# Mutations in a nanobody designed against a STAS/SEC14 domain-containing protein

Target, a STAS/SEC14 domain-containing protein from Thalassomonas: MKEMKKHGVVTLNWQANLLVLRAYGPFNEEGIEAIFHEAQQSVINRQLQSWNRLEILDDETLGSPAVLNRVKDLYTWFENNGCEHTALVVSNCVQIYVAEELLKSKAKIFRDLDAAKKWLSEQP

Starting nanobody (VHH), the binder: QVQLQESGGGLVQAGGSLRLSCAASGNTSNIAASGWYRQAPGKEREFVAGISNDGRTLYADSVKGRFTISRDNAKNTVYLQMNSLKPEDTAVYYCAVYEWDDRTGALDKKYWGQGTQVTVSS

In silico complex, binder last:
């Protein structure tokens, strides 16, 4: 799947019950609204009762407080719609502070993709 | 394991300045990011400023332009320069450090200092 990079682009790819989400920032409010709807539709179309999420952030991923509130809404929606475990791969360490504000205790933050994939494979 | 000691708090008049210090000791080789949080009476602890191991910084909107976070790697010390202080900055300020787990690659460890009181009188 190829997407043209704009203000806030996300790619979505399913691998069985794992949603792989790649974020290319920075994000504005219009960008996050489009992503919100696309992500929700993708989850609904899969019809899974339980699934996991791998989020991979690029170095530019960041957003205003308004954008982050909307991201929080999306994460809450995911959790209410079958998302059990989330691994978040950061590209820089200030993303940790934002991620800590947004993630529930079921999520973990990683510095590299292989560690994140390993942890996810170990979840029930 | 990391131990944190804050210092530099006190009583100051509105418009004044303070500089907080957070000295880290122990094994500091896996620190991913360091930062400052604050907690006013009856409120939840809130993020103030953070600095990552590569030097990038992040500030809460309420302090941006007034506070500056910096780090001295030789001393394993993080500083928060607080200028143009306001009564609403009154809080206990906590140093926090996030540490990578080398075995798992996960961000599994977070350490807190004991806090230092900042009081800004009008």

The site combines a helical stretch of the target, including Cys93, Val94, Ile96, Tyr97 and Glu100, with a strand running from Lys108 to Phe110 and the loop residue Arg111. The binder's CDR1, CDR2 and framework meet the helix, while CDR3 spans helix and strand. Residues are numbered sequentially along each chain, not by an antibody scheme.

All structures and binding effects described here are computed, and none has been measured. Each mutant is made from, and compared with, the best design so far.

## Binder loops facing target Arg111, Cys93 and Tyr97

Mutating glycine 105 to tryptophan in CDR3 is predicted to weaken binding, and glycine is kept. The backbone hydrogen bond to target Arg111 survives, and the new ring packs against that arginine. These contacts do not explain the setback, although the bulky ring may be awkward to accommodate in this loop.

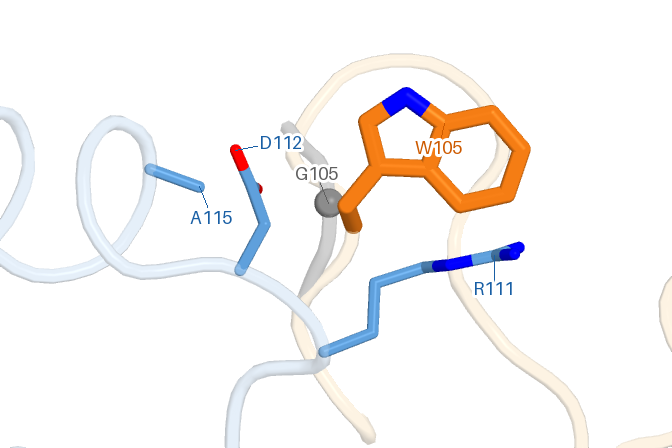
Binder glycine 105 to tryptophan near target Arg111, Asp112 and Ala115, with the old residue in gray, the new in orange and the target's residues in blue. Dashes in these pictures mark polar contacts in a single prediction; the discussion ignores those that don't recur across predictions.

Changing serine 52 to alanine in CDR2 is predicted to improve binding, and this mutant becomes the best design so far. Serine rests against target Cys93; alanine keeps that contact and adds target Val94, while binder Ala32 also settles against Cys93. A methyl group probably suits this nonpolar patch better than a hydroxyl, which is costly to bury without a hydrogen-bonding partner.

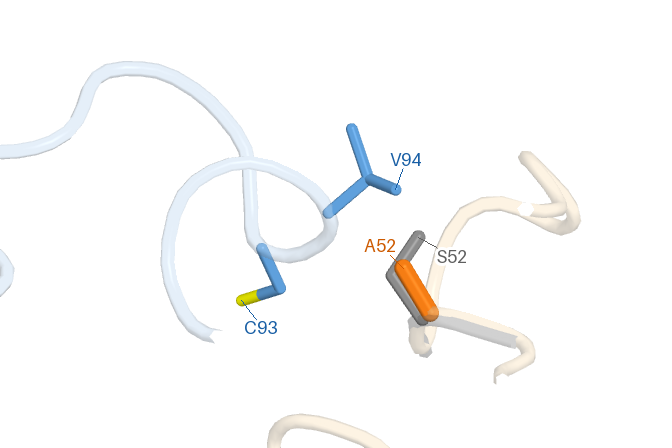
Binder serine 52 to alanine, with target Cys93 and Val94.

The mutation of glycine 35 to isoleucine in CDR1 is expected to reduce affinity and is discarded. Glycine only grazes target Tyr97, and isoleucine finds no stable contact at all. Its neighbors also let go: binder Ala32 leaves target Cys93, Ala33 leaves Tyr97, and the Ser34 backbone loses its hydrogen bond to Tyr97. The branched side chain appears to disturb the way CDR1 sits on the helix.

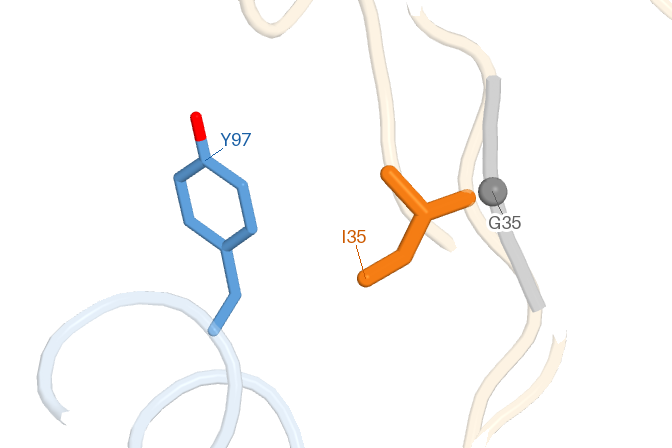
Binder glycine 35 to isoleucine, with target Tyr97.

With glycine 105 changed to alanine, predicted binding is essentially unchanged, so glycine stays. Both residues make the same backbone hydrogen bond to target Arg111. That bond needs no side chain, and the position seems to accept a methyl group more readily than a tryptophan ring.

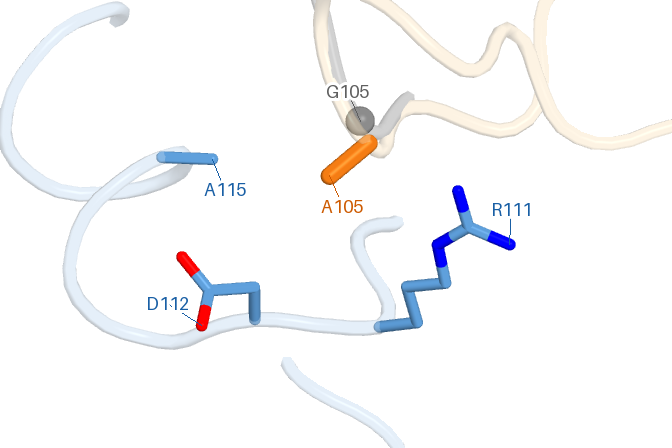
Binder glycine 105 to alanine, with target Arg111, Asp112 and Ala115.

Mutating glycine 35 to aspartate is predicted to impair binding severely, and the mutant is dropped. It cannot be placed on the target with confidence, so no new contacts can be described. Given the isoleucine result, there may be little room beside target Tyr97, and burying a charge there would add a further cost.

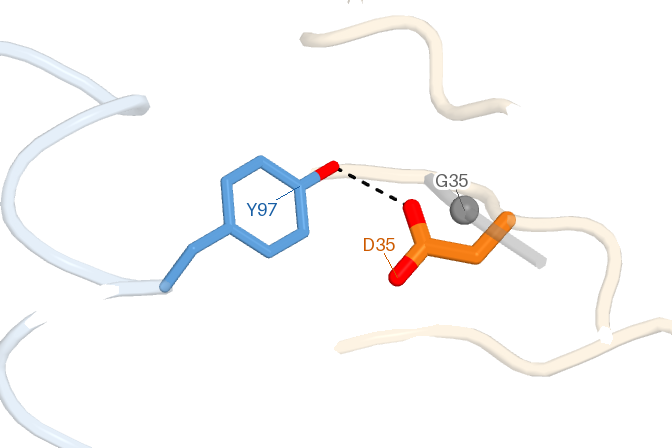
Binder glycine 35 to aspartate, with target Tyr97.

## CDR1 and CDR3 across the helix and strand

The next mutant combines alanine 33 to asparagine and serine 34 to threonine in CDR1 with glycine 105 to serine and aspartate 108 to glycine in CDR3. It is expected to be a stronger binder, and all four mutations are carried forward. Asn33 retains alanine's packing on target Tyr97, and adds hydrogen bonds to that tyrosine and to the backbone of target Cys93. Thr34 and Ser105 preserve the backbone hydrogen bonds to target Tyr97 and Arg111, respectively.

Gly108 gives up the salt bridge with target Lys108, and binder Ala52 loses touch with target Val94. An amide can both donate and accept hydrogen bonds, which makes Asn33 a plausible contributor, but this mutant cannot assign the gain to any one mutation.

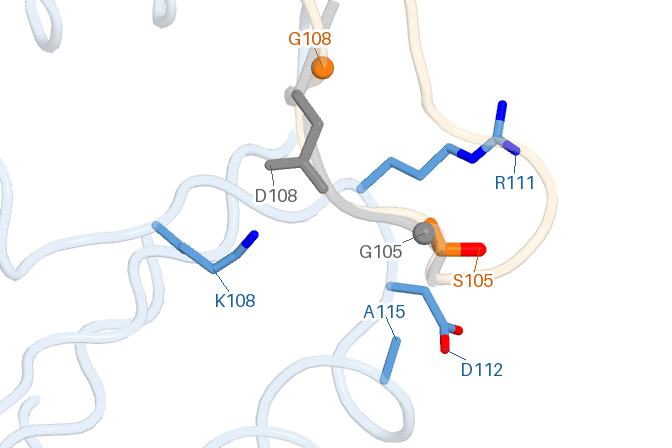
Binder glycine 105 to serine and aspartate 108 to glycine, with target Lys108, Arg111, Asp112 and Ala115.

Another mutant combines asparagine 30 to serine, alanine 32 to methionine and glycine 35 to leucine in CDR1 with alanine 106 to glutamate in CDR3. It is expected to be a much weaker binder, and none of its mutations is kept. Ser30 loses a marginal contact with target Arg111, Met32 stays against target Cys93, and Glu106 packs on target Lys108 as well as Phe110.

Leu35 packs on target Tyr97 in place of the backbone hydrogen bond that Gly35 makes in the best design so far. Binder Asn33 and Thr34 also lose their hydrogen bonds to Tyr97, although Asn33 gains packing on target Cys93. Binder Tyr37 switches its hydrogen bond from target Glu100 to Glu101, which binder Tyr98 also engages. Crowding by Leu35 would fit the earlier results at that position, but its effect is not isolated here.

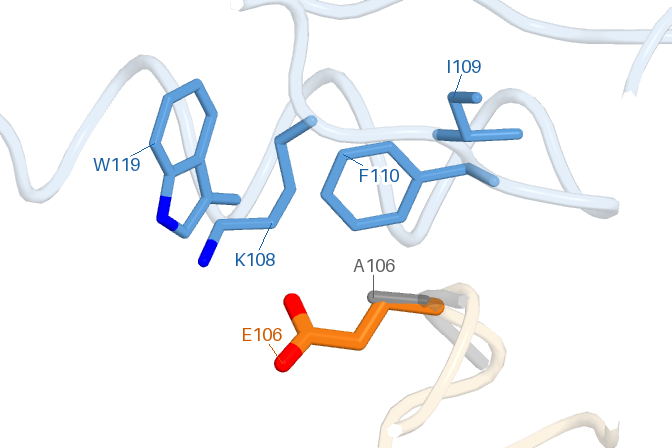
Binder alanine 106 to glutamate, with target Lys108, Ile109, Phe110 and Trp119.

## Around target Ile96, Tyr97 and Glu100

Mutating tyrosine 98 to histidine in CDR3 is predicted to strengthen binding, and histidine joins the best design so far. The tyrosine packs on target Ile96 and Glu100 and hydrogen bonds to the glutamate. Histidine keeps the Ile96 contact and the hydrogen bond, but trades packing on Glu100 for packing on target Tyr97. Its smaller polar ring may fit better where this hydrophobic surface meets an acidic residue.

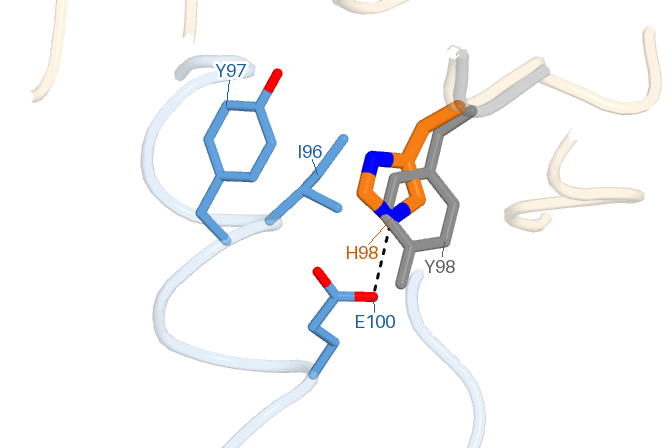
Binder tyrosine 98 to histidine, with target Ile96, Tyr97 and Glu100.

Changing lysine 110 to arginine in CDR3 is expected to leave affinity about the same, and lysine remains. Either side chain forms a salt bridge with target Glu100, suggesting that the two positively charged groups serve equally well.

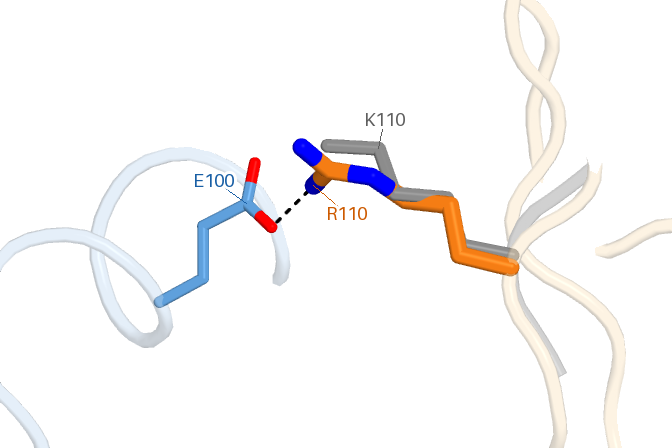
Binder lysine 110 to arginine, with target Glu100.

The mutation of asparagine 33 to glycine is predicted to impair binding and is not adopted. The hydrogen bonds to target Cys93 and Tyr97 disappear, leaving only a glancing contact with the tyrosine. Binder Ala32 loses Cys93, the Gly35 backbone loses its hydrogen bond to Tyr97, and Leu58 no longer packs on that ring. Binder Tyr37 gains packing on target Glu100, apparently too little to compensate. Asn33 seems to steady its surroundings as well as making contacts of its own.

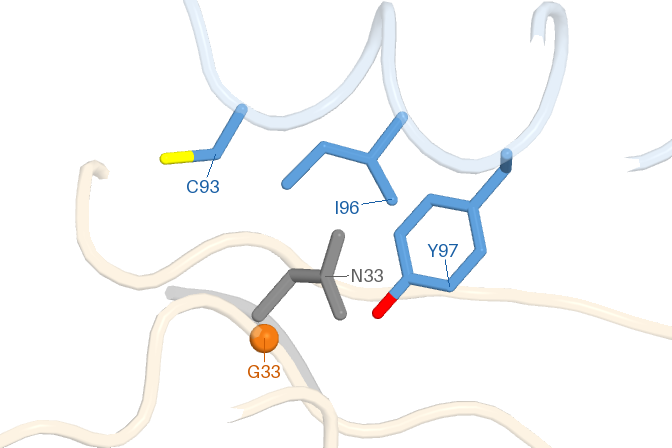
Binder asparagine 33 to glycine, with target Cys93, Ile96 and Tyr97.

For leucine 107 to methionine in CDR3, little change in binding is predicted, and leucine is retained. Both pack on target Ile96 and Ile109 and form a backbone hydrogen bond with Ile109. Either hydrophobic side chain appears able to cover this junction of helix and strand.

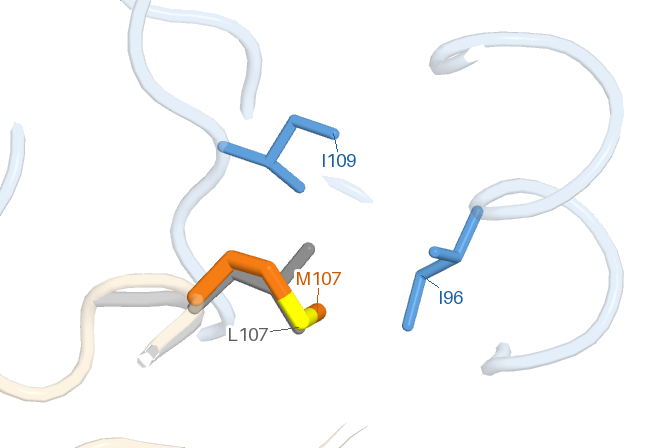
Binder leucine 107 to methionine, with target Ile96 and Ile109.

## CDR2 and the flanks of the site

Mutating threonine 57 to valine in CDR2 has no clear effect on predicted binding, so threonine stays. These similarly shaped residues both just brush target Val94, and swapping a hydroxyl for a methyl probably matters little so far out.

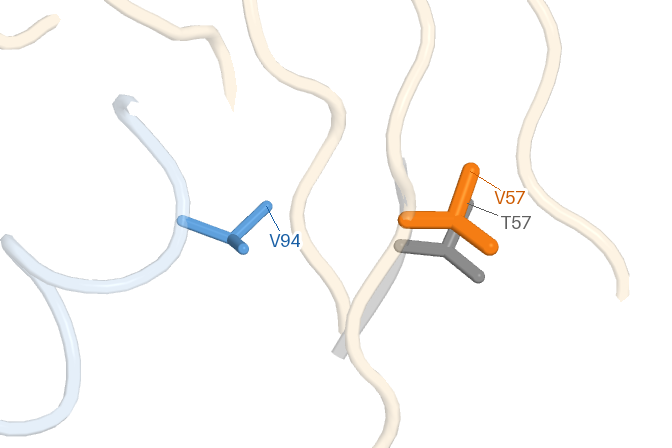
Binder threonine 57 to valine, with target Val94.

The mutant with leucine 58 changed to isoleucine in CDR2 is expected to bind about as well and is not taken forward. Isoleucine reproduces leucine's packing on target Val94 and Tyr97, so this nonpolar surface seems indifferent to where the side chain branches.

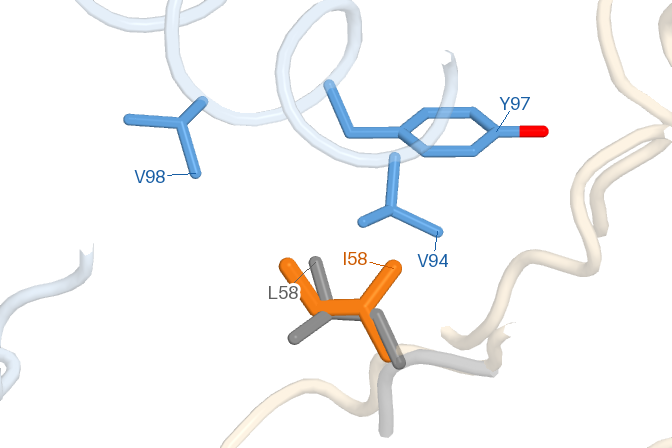
Binder leucine 58 to isoleucine, with target Val94, Tyr97 and Val98.

On its own, alanine 106 to glutamate is expected to neither enhance nor reduce affinity appreciably, and alanine is kept. Glutamate maintains the contact with target Phe110 and adds packing and a salt bridge with target Lys108. Exposed salt bridges often gain little because water competes for both charges. The result also suggests that Glu106 was not the main liability in the earlier combined mutant, although the background now includes binder His98.

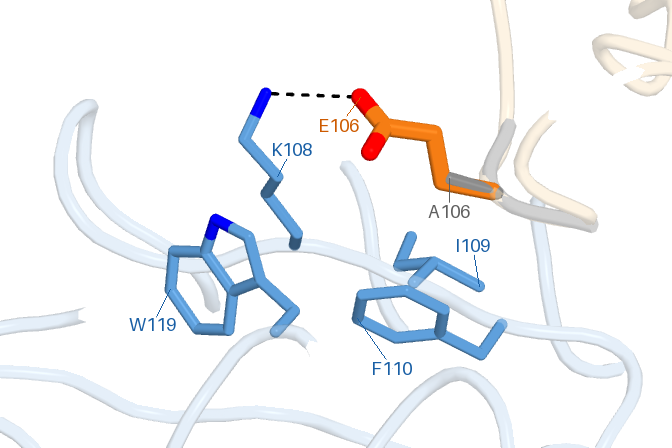
Binder alanine 106 to glutamate, with target Lys108, Ile109, Phe110 and Trp119.

Changing leucine 58 to tyrosine leaves predicted binding much as it is, and leucine again stays. The ring covers target Val94 and Tyr97 and extends to Val98, while binder Ala106 picks up target Lys108. There appears to be room for a larger residue, though the contacts do not show why the extra coverage brings no benefit.

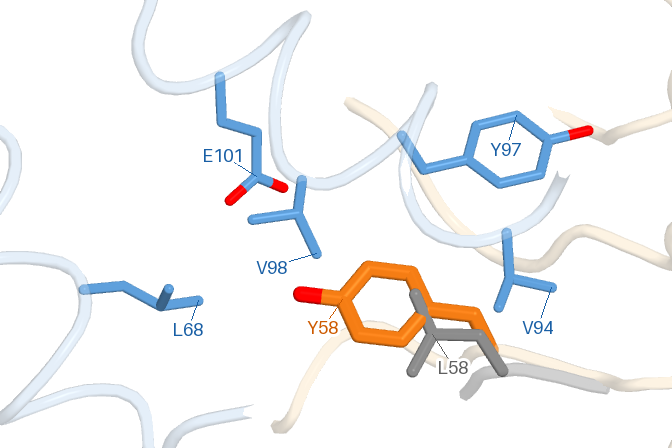
Binder leucine 58 to tyrosine, with target Leu68, Val94, Tyr97, Val98 and Glu101.

Isoleucine 51 to tryptophan in CDR2 is predicted to make little difference to binding and is set aside. Both residues have only a faint contact with target Tyr97, so the added bulk probably lies away from the interface.

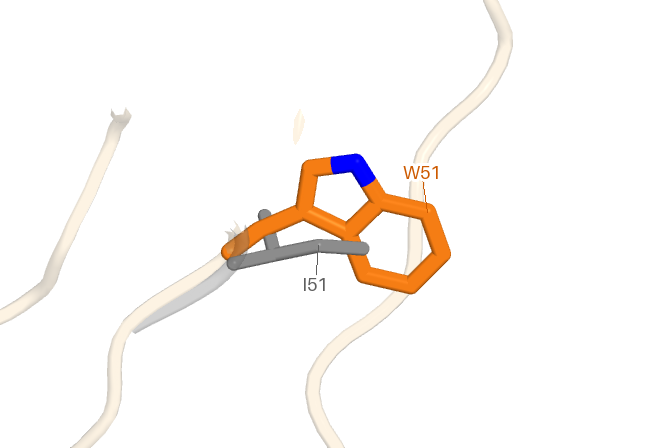
Binder isoleucine 51 to tryptophan, with no target residue near enough to be drawn.

## CDR1 against the helix

Mutating asparagine 33 to tyrosine is predicted to weaken binding, so asparagine is retained. Tyrosine packs on target Ile96 and Tyr97 and hydrogen bonds to target Glu100, but lacks asparagine's hydrogen bonds to Cys93 and Tyr97. Binder Tyr37 shifts its hydrogen bond from Glu100 to target Glu101, and binder Lys110 gains a salt bridge with Glu101. Meanwhile, binder Leu58 loses target Val94 and binder His98 loses target Ile96. Since both glycine and tyrosine fare worse, the position seems to favor the reach and hydrogen bonding of a compact amide.

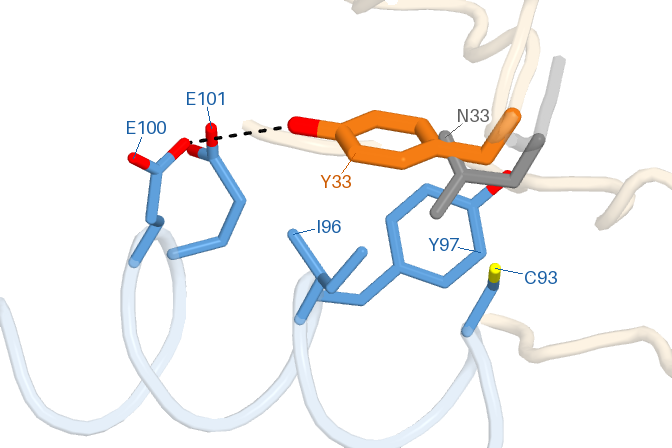
Binder asparagine 33 to tyrosine, with target Cys93, Ile96, Tyr97, Glu100 and Glu101.

## The resulting design

The best design overall carries alanine 33 to asparagine, serine 34 to threonine, serine 52 to alanine, tyrosine 98 to histidine, glycine 105 to serine and aspartate 108 to glycine. It is expected to be a much stronger binder than the starting nanobody, and its interface is modelled with confidence.

Final sequence: QVQLQESGGGLVQAGGSLRLSCAASGNTSNIANTGWYRQAPGKEREFVAGIANDGRTLYADSVKGRFTISRDNAKNTVYLQMNSLKPEDTAVYYCAVHEWDDRTSALGKKYWGQGTQVTVSS

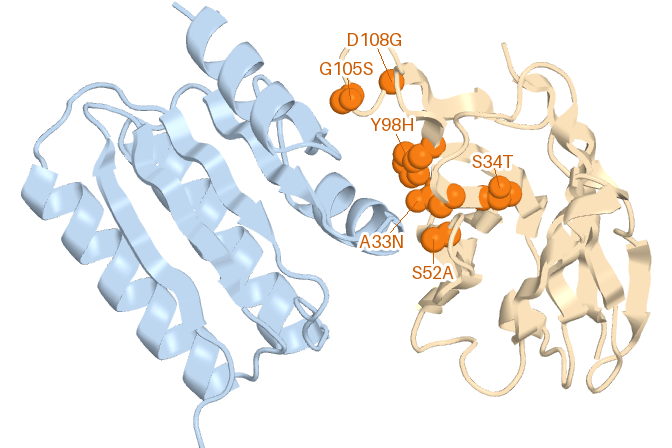
The whole final complex, with the target in pale blue, the binder in pale orange and the side chains that differ from the start as orange spheres.

## What the target wants from a binder

The predictions favor a close fit around target Tyr97. Binder Asn33 and the backbones of Thr34 and Gly35 hydrogen bond to it, while Tyr37, Phe47, Leu58 and His98 pack around it. The preferred binder residues are asparagine at 33, glycine at 35, alanine at 52 against target Cys93, and histidine at 98 between target Ile96 and Glu100. Position 58 accepts aliphatic or aromatic side chains, and position 110 can pair with Glu100 through lysine or arginine.

Along the strand, the modelled interface uses a hydrophobic residue at binder position 107 and a small one at 105, with backbone hydrogen bonds to target Ile109 and Arg111, respectively. Binder Trp100 packs broadly across helix and strand, and binder Arg56 and Asp102 form salt bridges with target Asp59 and Arg111, respectively. These three persist from the start but were never mutated, so their importance is inferred from contacts alone.

The predictions disfavor bulk or negative charge at binder position 35, glycine or tyrosine at 33, and tryptophan at 105. Added contacts at the margins, including a salt bridge to target Lys108, bring no clear predicted gain, whereas mutants that break the CDR1 hydrogen bonds to target Tyr97 are consistently expected to be weaker binders.